User: An arginine on a target helix is met by both chains of my antibody Fv. The target is a DUF3343 domain-containing protein from an Anaerolineae bacterium.

Target: MVAYVLFRSPQAAMRAEAVLRREGLAVRLVPAPRHLSAECSTALSFDAPDGLSSRVEASLREAGVPFVGIHLLDDASEAAEK

Starting Fv: VH: DVQLQESGPSLVKPSQTLSLTCSVTGDSISGDQVSWIRKFPGNRLEYMGFVDSGGSTEYNPSLKSRISITRDTSKNQYYLDLNSVTTEDTATYYCANISYTYWGQGTLVTVSA VL: DIVLTQSPATLSVTPGNSVSLSCRASQSVGKLLHWYQQKSHESPRLLIKYASTLLSGIPSRFSGSGSGTDFTLSINSVETEDFGMYFCQQVFSDVLTFGGGTKLEIK

Co-folded model of the target and the binder:
Amino acid sequence: MVAYVLFRSPQAAMRAEAVLRREGLAVRLVPAPRHLSAECSTALSFDAPDGLSSRVEASLREAGVPFVGIHLLDDASEAAEK
Amino acid sequence: DVQLQESGPSLVKPSQTLSLTCSVTGDSISGDQVSWIRKFPGNRLEYMGFVDSGGSTEYNPSLKSRISITRDTSKNQYYLDLNSVTTEDTATYYCANISYTYWGQGTLVTVSA
Amino acid sequence: DIVLTQSPATLSVTPGNSVSLSCRASQSVGKLLHWYQQKSHESPRLLIKYASTLLSGIPSRFSGSGSGTDFTLSINSVETEDFGMYFCQQVFSDVLTFGGGTKLEIK
């Protein structure tokens, strides 16, 4: 299961990346998937085993880093079948 | 849980290279990214640098010309080399995980002729 | 580099009283500031991350507040085990820096 965190600014995404990496989380700065938001250009993607997306949300809130939302997607096999 | 422990010589002569090892045991996810920090006499702490799980490094610019941090993934060990030491490099050296929730006990290194 | 100035340098307190320790940053670090305790012959112990989030296992008499440039670590009803050094650390910039420390000692 892959998760995306969406940001309204590249600066917020870069700050979030630094925070999450310093907590030992493997995240990647990527273009926001077009179907998740027309207004966000930048996202962080990460593999989201059970509970990790909630941990990411808590960490960003604790660090005061604003984000728009977190989206969980099933593995790429479901997305590819469209 | 993660346990970190520093090891290496306690006495190094000026102009030599200070070489330390951080040995990591326990939860490998929490301990596969390591920072080095030192504490000078007088209680000043200095961040030295960091190595990530992929082997990429970041160094404090004040040390960048002299420092090397490396990793041996087969031994779960992390190495600090500090070249051309002077007496001003006398300090207690610590390794810590990236979130600073786990620290080694520290090892005192004295640089003296 | 971002300079963190801790005050006072030494704070003498009778156990049972409350204290506040200050950390001021030379530029805004948002909430990206941590607090550590270090007792003699021990490694640093992370007490508070991101200005105000108490780590698991740290007594609730510890609390942190602040954002931007001004930060406070508060200890309600100091216990004898609390004496030692306290450091702040900013994790905002690529070059992490520490404050000079506050020594908490028995009066």

How is that arginine held?

Model: The structures here are modeled, so every effect on binding is a prediction, not a measurement. Numbering is sequential along each chain, and antibody residues are marked heavy or light.

Target Arg22 packs against heavy Ile98 and light Leu96, and hydrogen bonds with the backbones of heavy Ser99, light Val91 and light Ser93. Next door, target Arg21 forms a salt bridge with heavy Asp52. The light chain also covers target Arg15, Val19, Glu23, Glu62 and Ala63.

User: What does light Gly30Gln do?

Model: It is expected to hurt. Light Gly30, in CDR-L1, has no steady target contact, and the variant cannot be placed reliably, so contacts do not explain the loss. The loop may need a backbone shape that glycine adopts more easily.

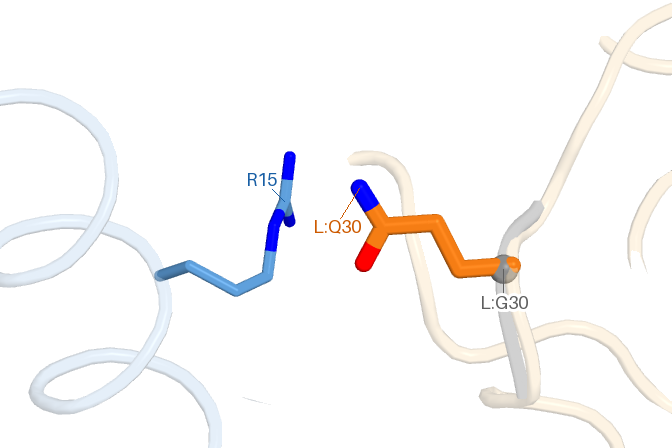
Light Gly30Gln is laid onto the parent's pose near target Arg15, with the old side chain gray, the new one orange and the target blue. Each close-up shows one of several predicted models, with close polar atoms joined by dashes; the text follows the consensus of the predictions, so the two can differ.

User: What about heavy Ile98Met with light Lys49Asn?

Model: Predicted binding is reduced. In the parent, heavy Ile98 in CDR-H3 rests on target Arg22, and light Lys49 in the framework pairs with target Glu62. The variant's contacts are uncertain, but neutral asparagine cannot keep a salt bridge, and methionine is longer and more flexible than isoleucine. Either could be responsible.

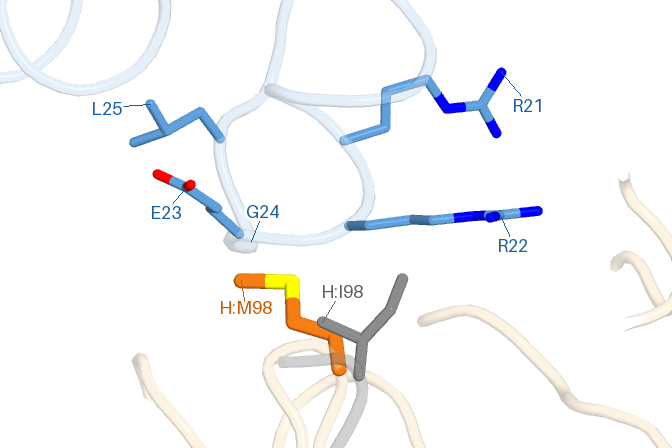
Heavy Ile98Met is overlaid on the parent's pose beside target Arg21 through Leu25.

User: And heavy Ser99Trp with light Tyr50Glu?

Model: The pair is predicted to destabilize the complex. Light Tyr50, in CDR-L2, lies against target Val19, Glu23, Glu62 and Ala63, and hydrogen bonds to that Glu23. No dependable pose emerges, though a glutamate would plausibly be repelled by this acidic patch. Tryptophan might also crowd the backbone hydrogen bond between heavy Ser99 in CDR-H3 and target Arg22.

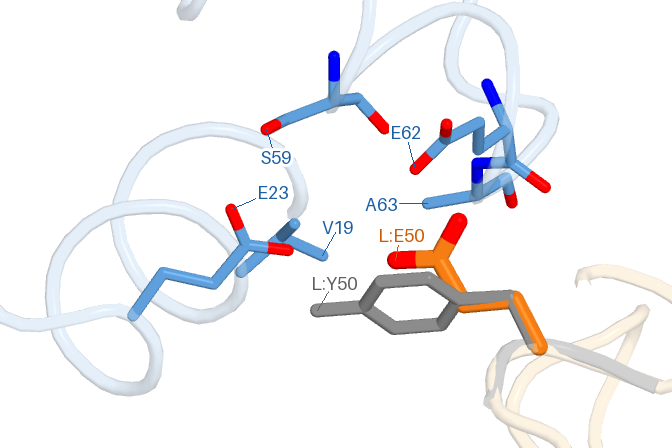
Light Tyr50Glu is shown on the parent's pose with target Val19, Glu23, Ser59, Glu62 and Ala63.

User: What if those positions take heavy Ser99Thr and light Tyr50Trp?

Model: The predicted effect is negative, and the new contacts are unresolved. Threonine adds a branch beside the backbone bond to target Arg22. Tryptophan stays aromatic, but may be too large for the surface around target Val19 and Ala63. The two effects cannot be separated.

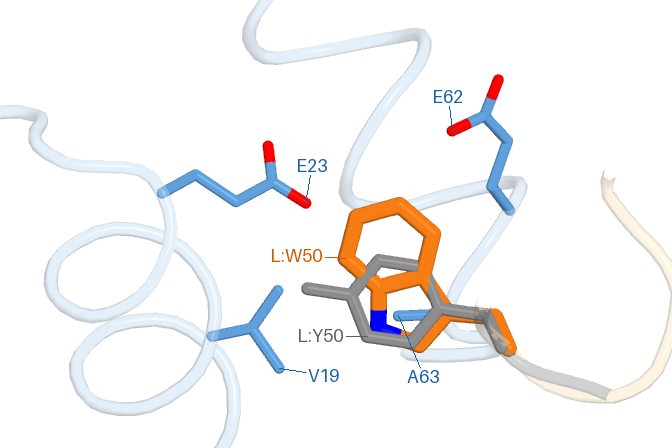
Light Tyr50Trp is superimposed on the parent's pose among target Val19, Glu23, Glu62 and Ala63.

User: How does heavy Ile98Val fare?

Model: It is expected to help, and this variant becomes the parent. Valine keeps the packing on target Arg22 and also meets target Glu23. Elsewhere, heavy Glu58 gains a salt bridge with target Arg22. Valine is branched like isoleucine but one carbon smaller, which may let the end of the target helix settle more snugly against the heavy chain.

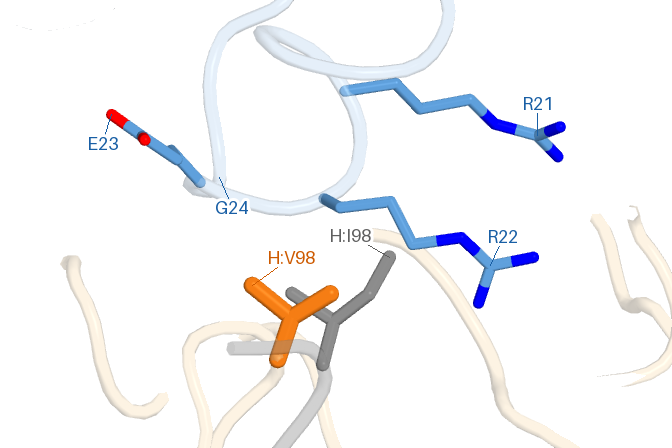
Heavy Ile98Val appears with target Arg21, Arg22, Glu23 and Gly24.

User: What happens with heavy Thr101Asp, light Tyr50Phe and light Val91Leu?

Model: Predicted binding is sharply reduced. Neither heavy Thr101 in CDR-H3 nor light Val91 in CDR-L3 holds a steady target contact in this parent. Phenylalanine keeps the ring of light Tyr50 but lacks the hydroxyl for hydrogen bonding to target Glu23. Without a reliable pose, the loss cannot be assigned to the added charge, the missing hydroxyl or the larger leucine.

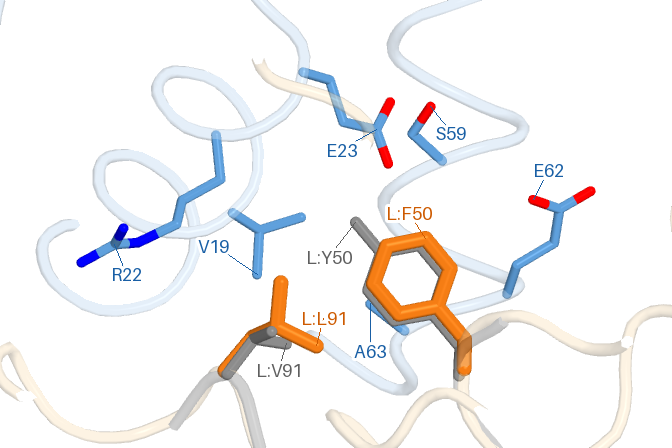
Light Tyr50Phe and Val91Leu are laid onto the parent's pose near target Val19, Arg22, Glu23 and Glu62.

User: And heavy Phe50Ser, light Tyr50Asp and light Asp94Thr?

Model: Together they are expected to hurt badly. Heavy Phe50 in CDR-H2 packs against target Arg21, while light Asp94 in CDR-L3 only grazes target Arg22. The variant's placement is uncertain, but it strips an aromatic ring from each chain and would put an aspartate near target Glu23 and Glu62. Lost packing and charge repulsion are both plausible causes.

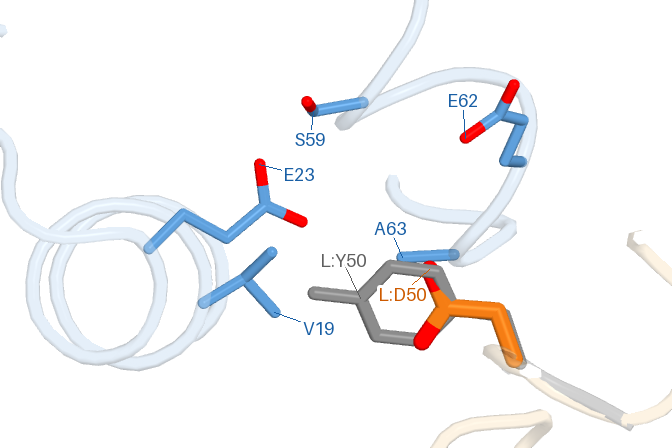
Light Tyr50Asp is overlaid on the parent's pose with target Val19, Glu23, Ser59, Glu62 and Ala63.

User: What about heavy Ser30Arg, Gln33Asn and Val98Leu?

Model: The predicted effect is strongly negative. In CDR-H1, heavy Ser30 makes no lasting contact and heavy Gln33 just brushes target Arg21 and Gly24. Heavy Val98 sits against target Arg22 and Glu23, where leucine may be too bulky. That remains a guess, since three mutations come together and the new arrangement is unclear.

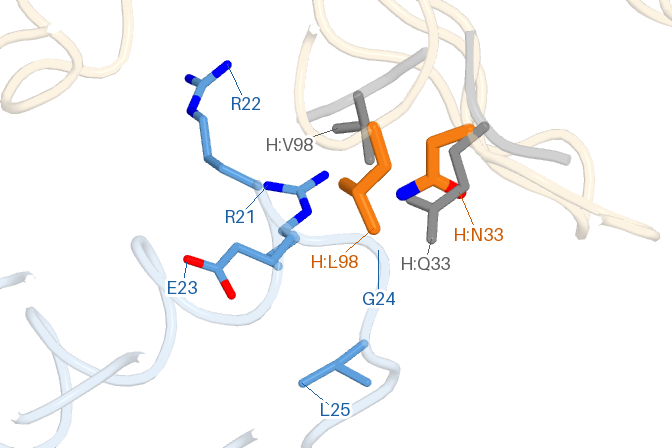
Heavy Val98Leu and Gln33Asn are shown on the parent's pose beside target Arg21 through Leu25.

User: What does heavy Ser56Asp do?

Model: Predicted binding is essentially unchanged, so the parent stays. Neither serine nor aspartate at this CDR-H2 position engages the target steadily. Light Val91 and Ser93 regain their backbone hydrogen bonds to target Arg22, but these bring no clear overall benefit.

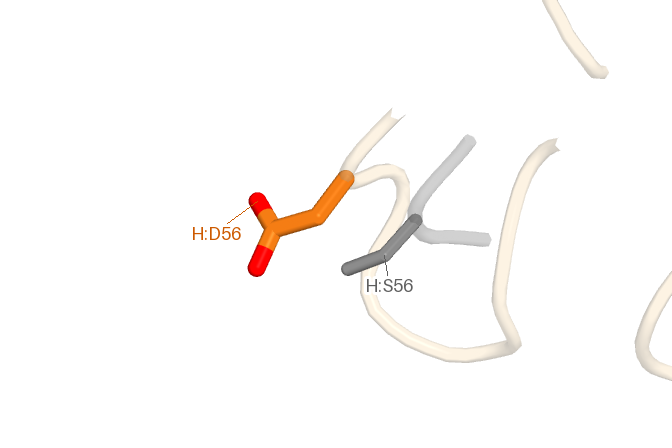
Heavy Ser56Asp is shown with no target residue close enough to draw.

User: How about heavy Asp52Glu with heavy Val98Gln?

Model: They are predicted to destabilize the complex severely. Heavy Asp52, in CDR-H2, has only a glancing contact with target Arg21 in this parent, and glutamate carries the same charge farther out. Glutamine puts a longer, polar side chain where valine fits against target Arg22 and Glu23. Extra length could disturb either spot, but there is no trustworthy pose to show it.

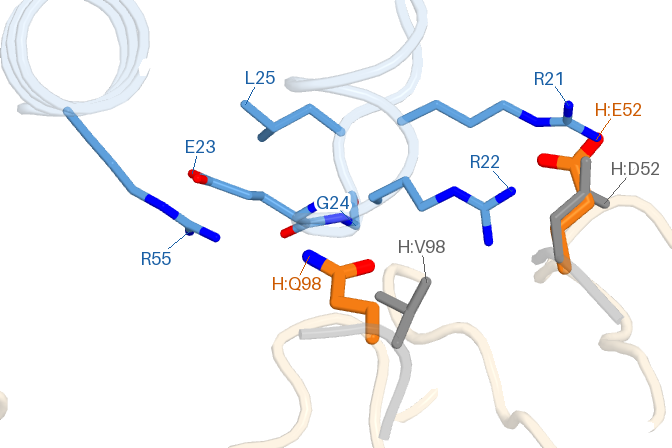
Heavy Val98Gln and Asp52Glu are superimposed on the parent's pose near target Arg21 through Leu25 and Arg55.

User: And heavy Val98Phe with light Phe92Tyr?

Model: Predicted binding is greatly reduced, and the variant's contacts cannot be established. Light Phe92, in CDR-L3, lies against target Arg15 and hydrogen bonds to it through the backbone, which tyrosine could in principle also do. A ring crowding target Arg22 and Glu23 from heavy position 98 seems the likelier problem, though that mutation is not isolated.

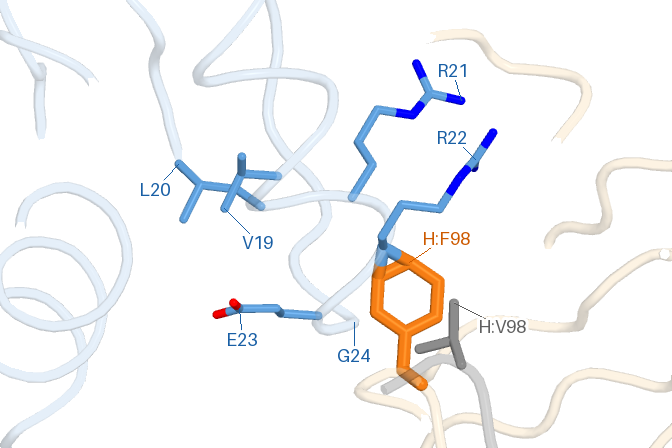
Heavy Val98Phe appears with target Val19 through Gly24.

User: What is the effect of heavy Gly31Ser?

Model: It is expected to hurt a great deal. Heavy Gly31 in CDR-H1 has no stable target contact, and the variant has no well-defined pose, so contacts offer no explanation. Even a small side chain can restrict a turn built around glycine, which may be happening here.

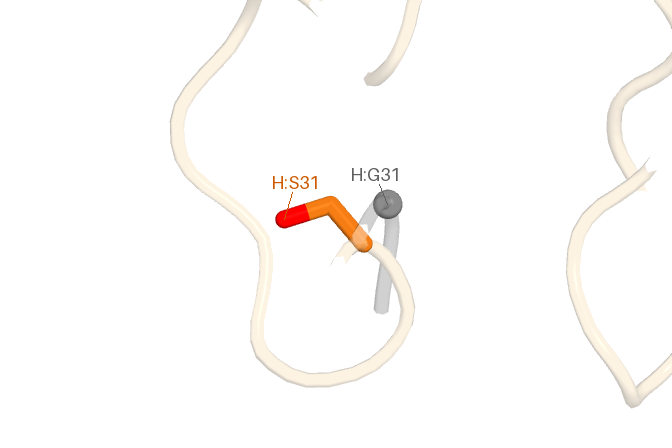
Heavy Gly31Ser is shown without target residues, as none is near enough.

User: And light Ser93Thr?

Model: Its predicted effect is large and negative. Light Ser93, in CDR-L3, only skims target Arg22 in the parent. The added methyl group might distort a loop whose other residues meet the target, but threonine's contacts are unknown, and so faint a starting contact hardly explains the loss.

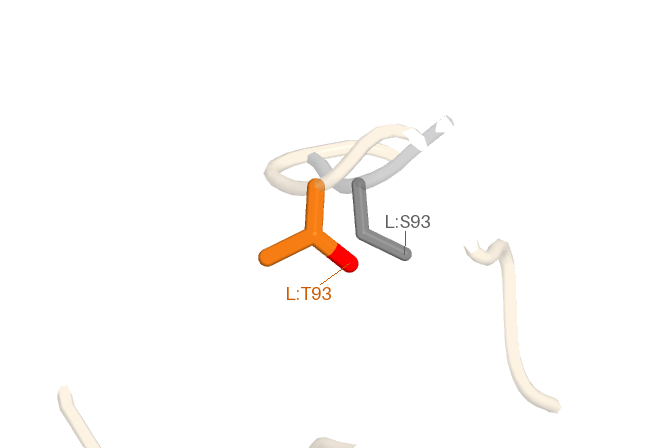
Light Ser93Thr appears with no target residue within drawing distance.

User: What happens with heavy Gln33Ala, heavy Val98Gly and light Tyr50Phe?

Model: Predicted binding is greatly improved, and this variant becomes the parent. Heavy Ala33 brushes target Arg21 and Gly24 as glutamine does, while heavy Gly98 trades valine's packing for a faint touch on target Arg22 and Glu23. Light Phe50 still covers target Val19, Glu23, Glu62 and Ala63, without the hydrogen bond.

The new contacts lie elsewhere: heavy Asp52 packs against target Arg21, and heavy Glu58 forms a salt bridge with it. All three side chains shrink, which may let CDR-H2 close in on that arginine. No single mutation can take the credit, and light Tyr50Phe also occurs in an earlier variant that fares far worse than its parent.

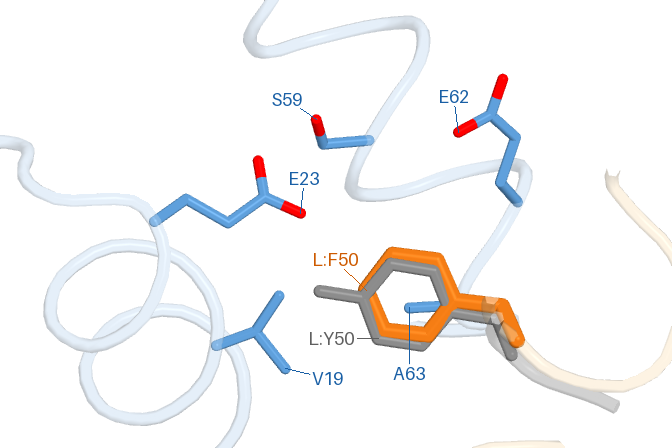
Light Tyr50Phe is shown among target Val19, Glu23, Ser59, Glu62 and Ala63.

User: What about heavy Ser53Asp with heavy Glu58Tyr?

Model: This CDR-H2 pair is predicted to destabilize the complex strongly. In the parent, heavy Ser53 hydrogen bonds to the backbone of target Ala26, and heavy Glu58 bridges to target Arg21 and Arg22. The variant cannot be positioned with confidence, but tyrosine lacks the charge for those salt bridges, and aspartate cannot donate a hydrogen bond as serine can. Both could contribute.

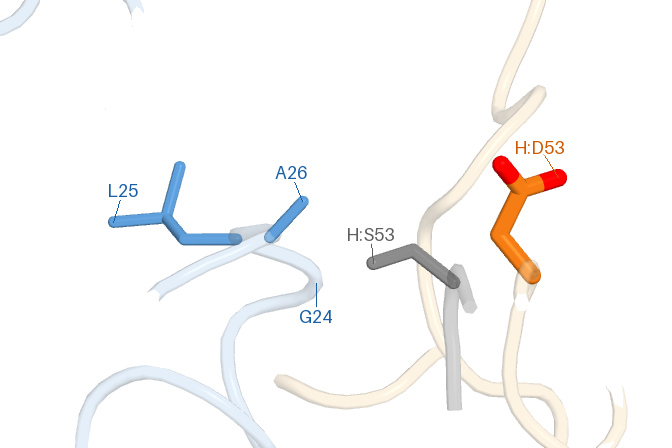
Heavy Ser53Asp is laid onto the parent's pose beside target Gly24, Leu25 and Ala26.

User: And heavy Ile29Phe with heavy Asp32Asn?

Model: This CDR-H1 pair is predicted to stabilize the complex, and both mutations are kept. Heavy Ile29 has no steady contact, whereas phenylalanine reaches target Leu25 and Leu52, hydrophobic partners that suit its ring. Heavy Asp32 only grazes target Gly24, while asparagine packs against it, perhaps because a neutral amide is easier to bury than a charge. Their separate contributions are unknown.

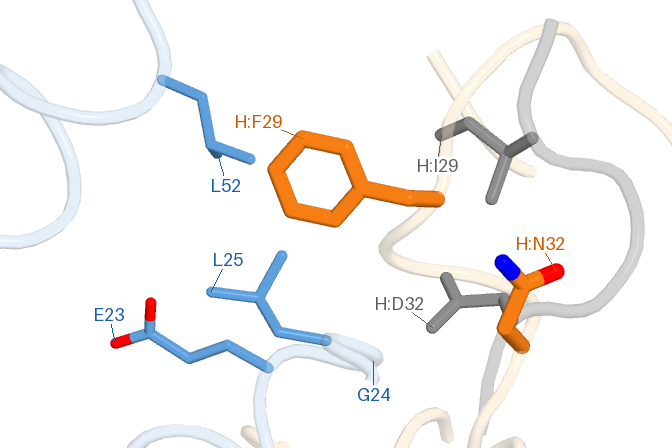
Heavy Ile29Phe and Asp32Asn appear with target Glu23, Gly24, Leu25 and Leu52.

User: Which design is best overall?

Model: That one, which carries heavy Ile29Phe, Asp32Asn, Gln33Ala and Ile98Gly, plus light Tyr50Phe. Its predicted binding is greatly improved over the start, and its interface is modeled with confidence.

Final Fv: VH: DVQLQESGPSLVKPSQTLSLTCSVTGDSFSGNAVSWIRKFPGNRLEYMGFVDSGGSTEYNPSLKSRISITRDTSKNQYYLDLNSVTTEDTATYYCANGSYTYWGQGTLVTVSA VL: DIVLTQSPATLSVTPGNSVSLSCRASQSVGKLLHWYQQKSHESPRLLIKFASTLLSGIPSRFSGSGSGTDFTLSINSVETEDFGMYFCQQVFSDVLTFGGGTKLEIK

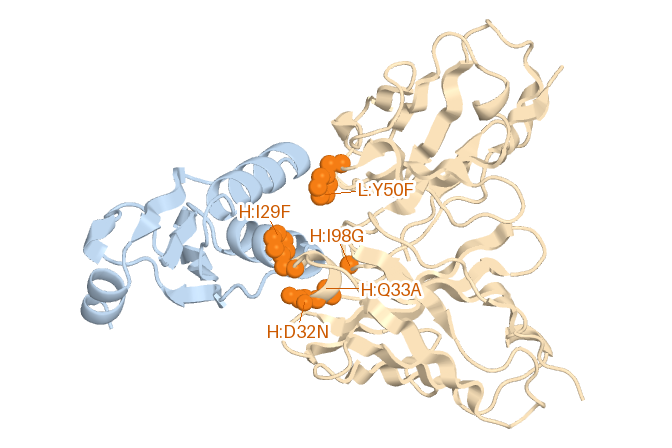
The whole final complex shows the target in pale blue and the binder in pale orange, with side chains that differ from the start as orange spheres.

User: So what does this target want from a binder?

Model: The predictions favor surrounding target Arg21 and Arg22 with acidic groups and nonpolar surfaces. Heavy Asp52 and Glu58 supply the charges, heavy Phe50 and light Leu96 supply packing, and heavy Ser99 bonds backbone to backbone with target Arg22. Nearby, they favor small residues at heavy positions 33 and 98, although only heavy Ile98Val shows that benefit alone.

Along the adjoining target loop, the favored design has heavy Asn32 on target Gly24, heavy Ser53 bonding to the backbone, and heavy Phe29 against target Leu25 and Leu52. Light Leu32 and Phe92 pack against target Arg15, light Phe50 lays an uncharged ring on target Glu62 and Ala63, and light Lys49 offers that glutamate a positive charge.

The predictions disfavor variants with bulk at heavy position 98, an acid or tryptophan at light position 50, or lost salt bridges, though that evidence comes from combined mutations. Single mutations argue for keeping light Gly30, heavy Gly31 and light Ser93, where the replacements tried are expected to hurt even though these residues have little or no direct contact with the target.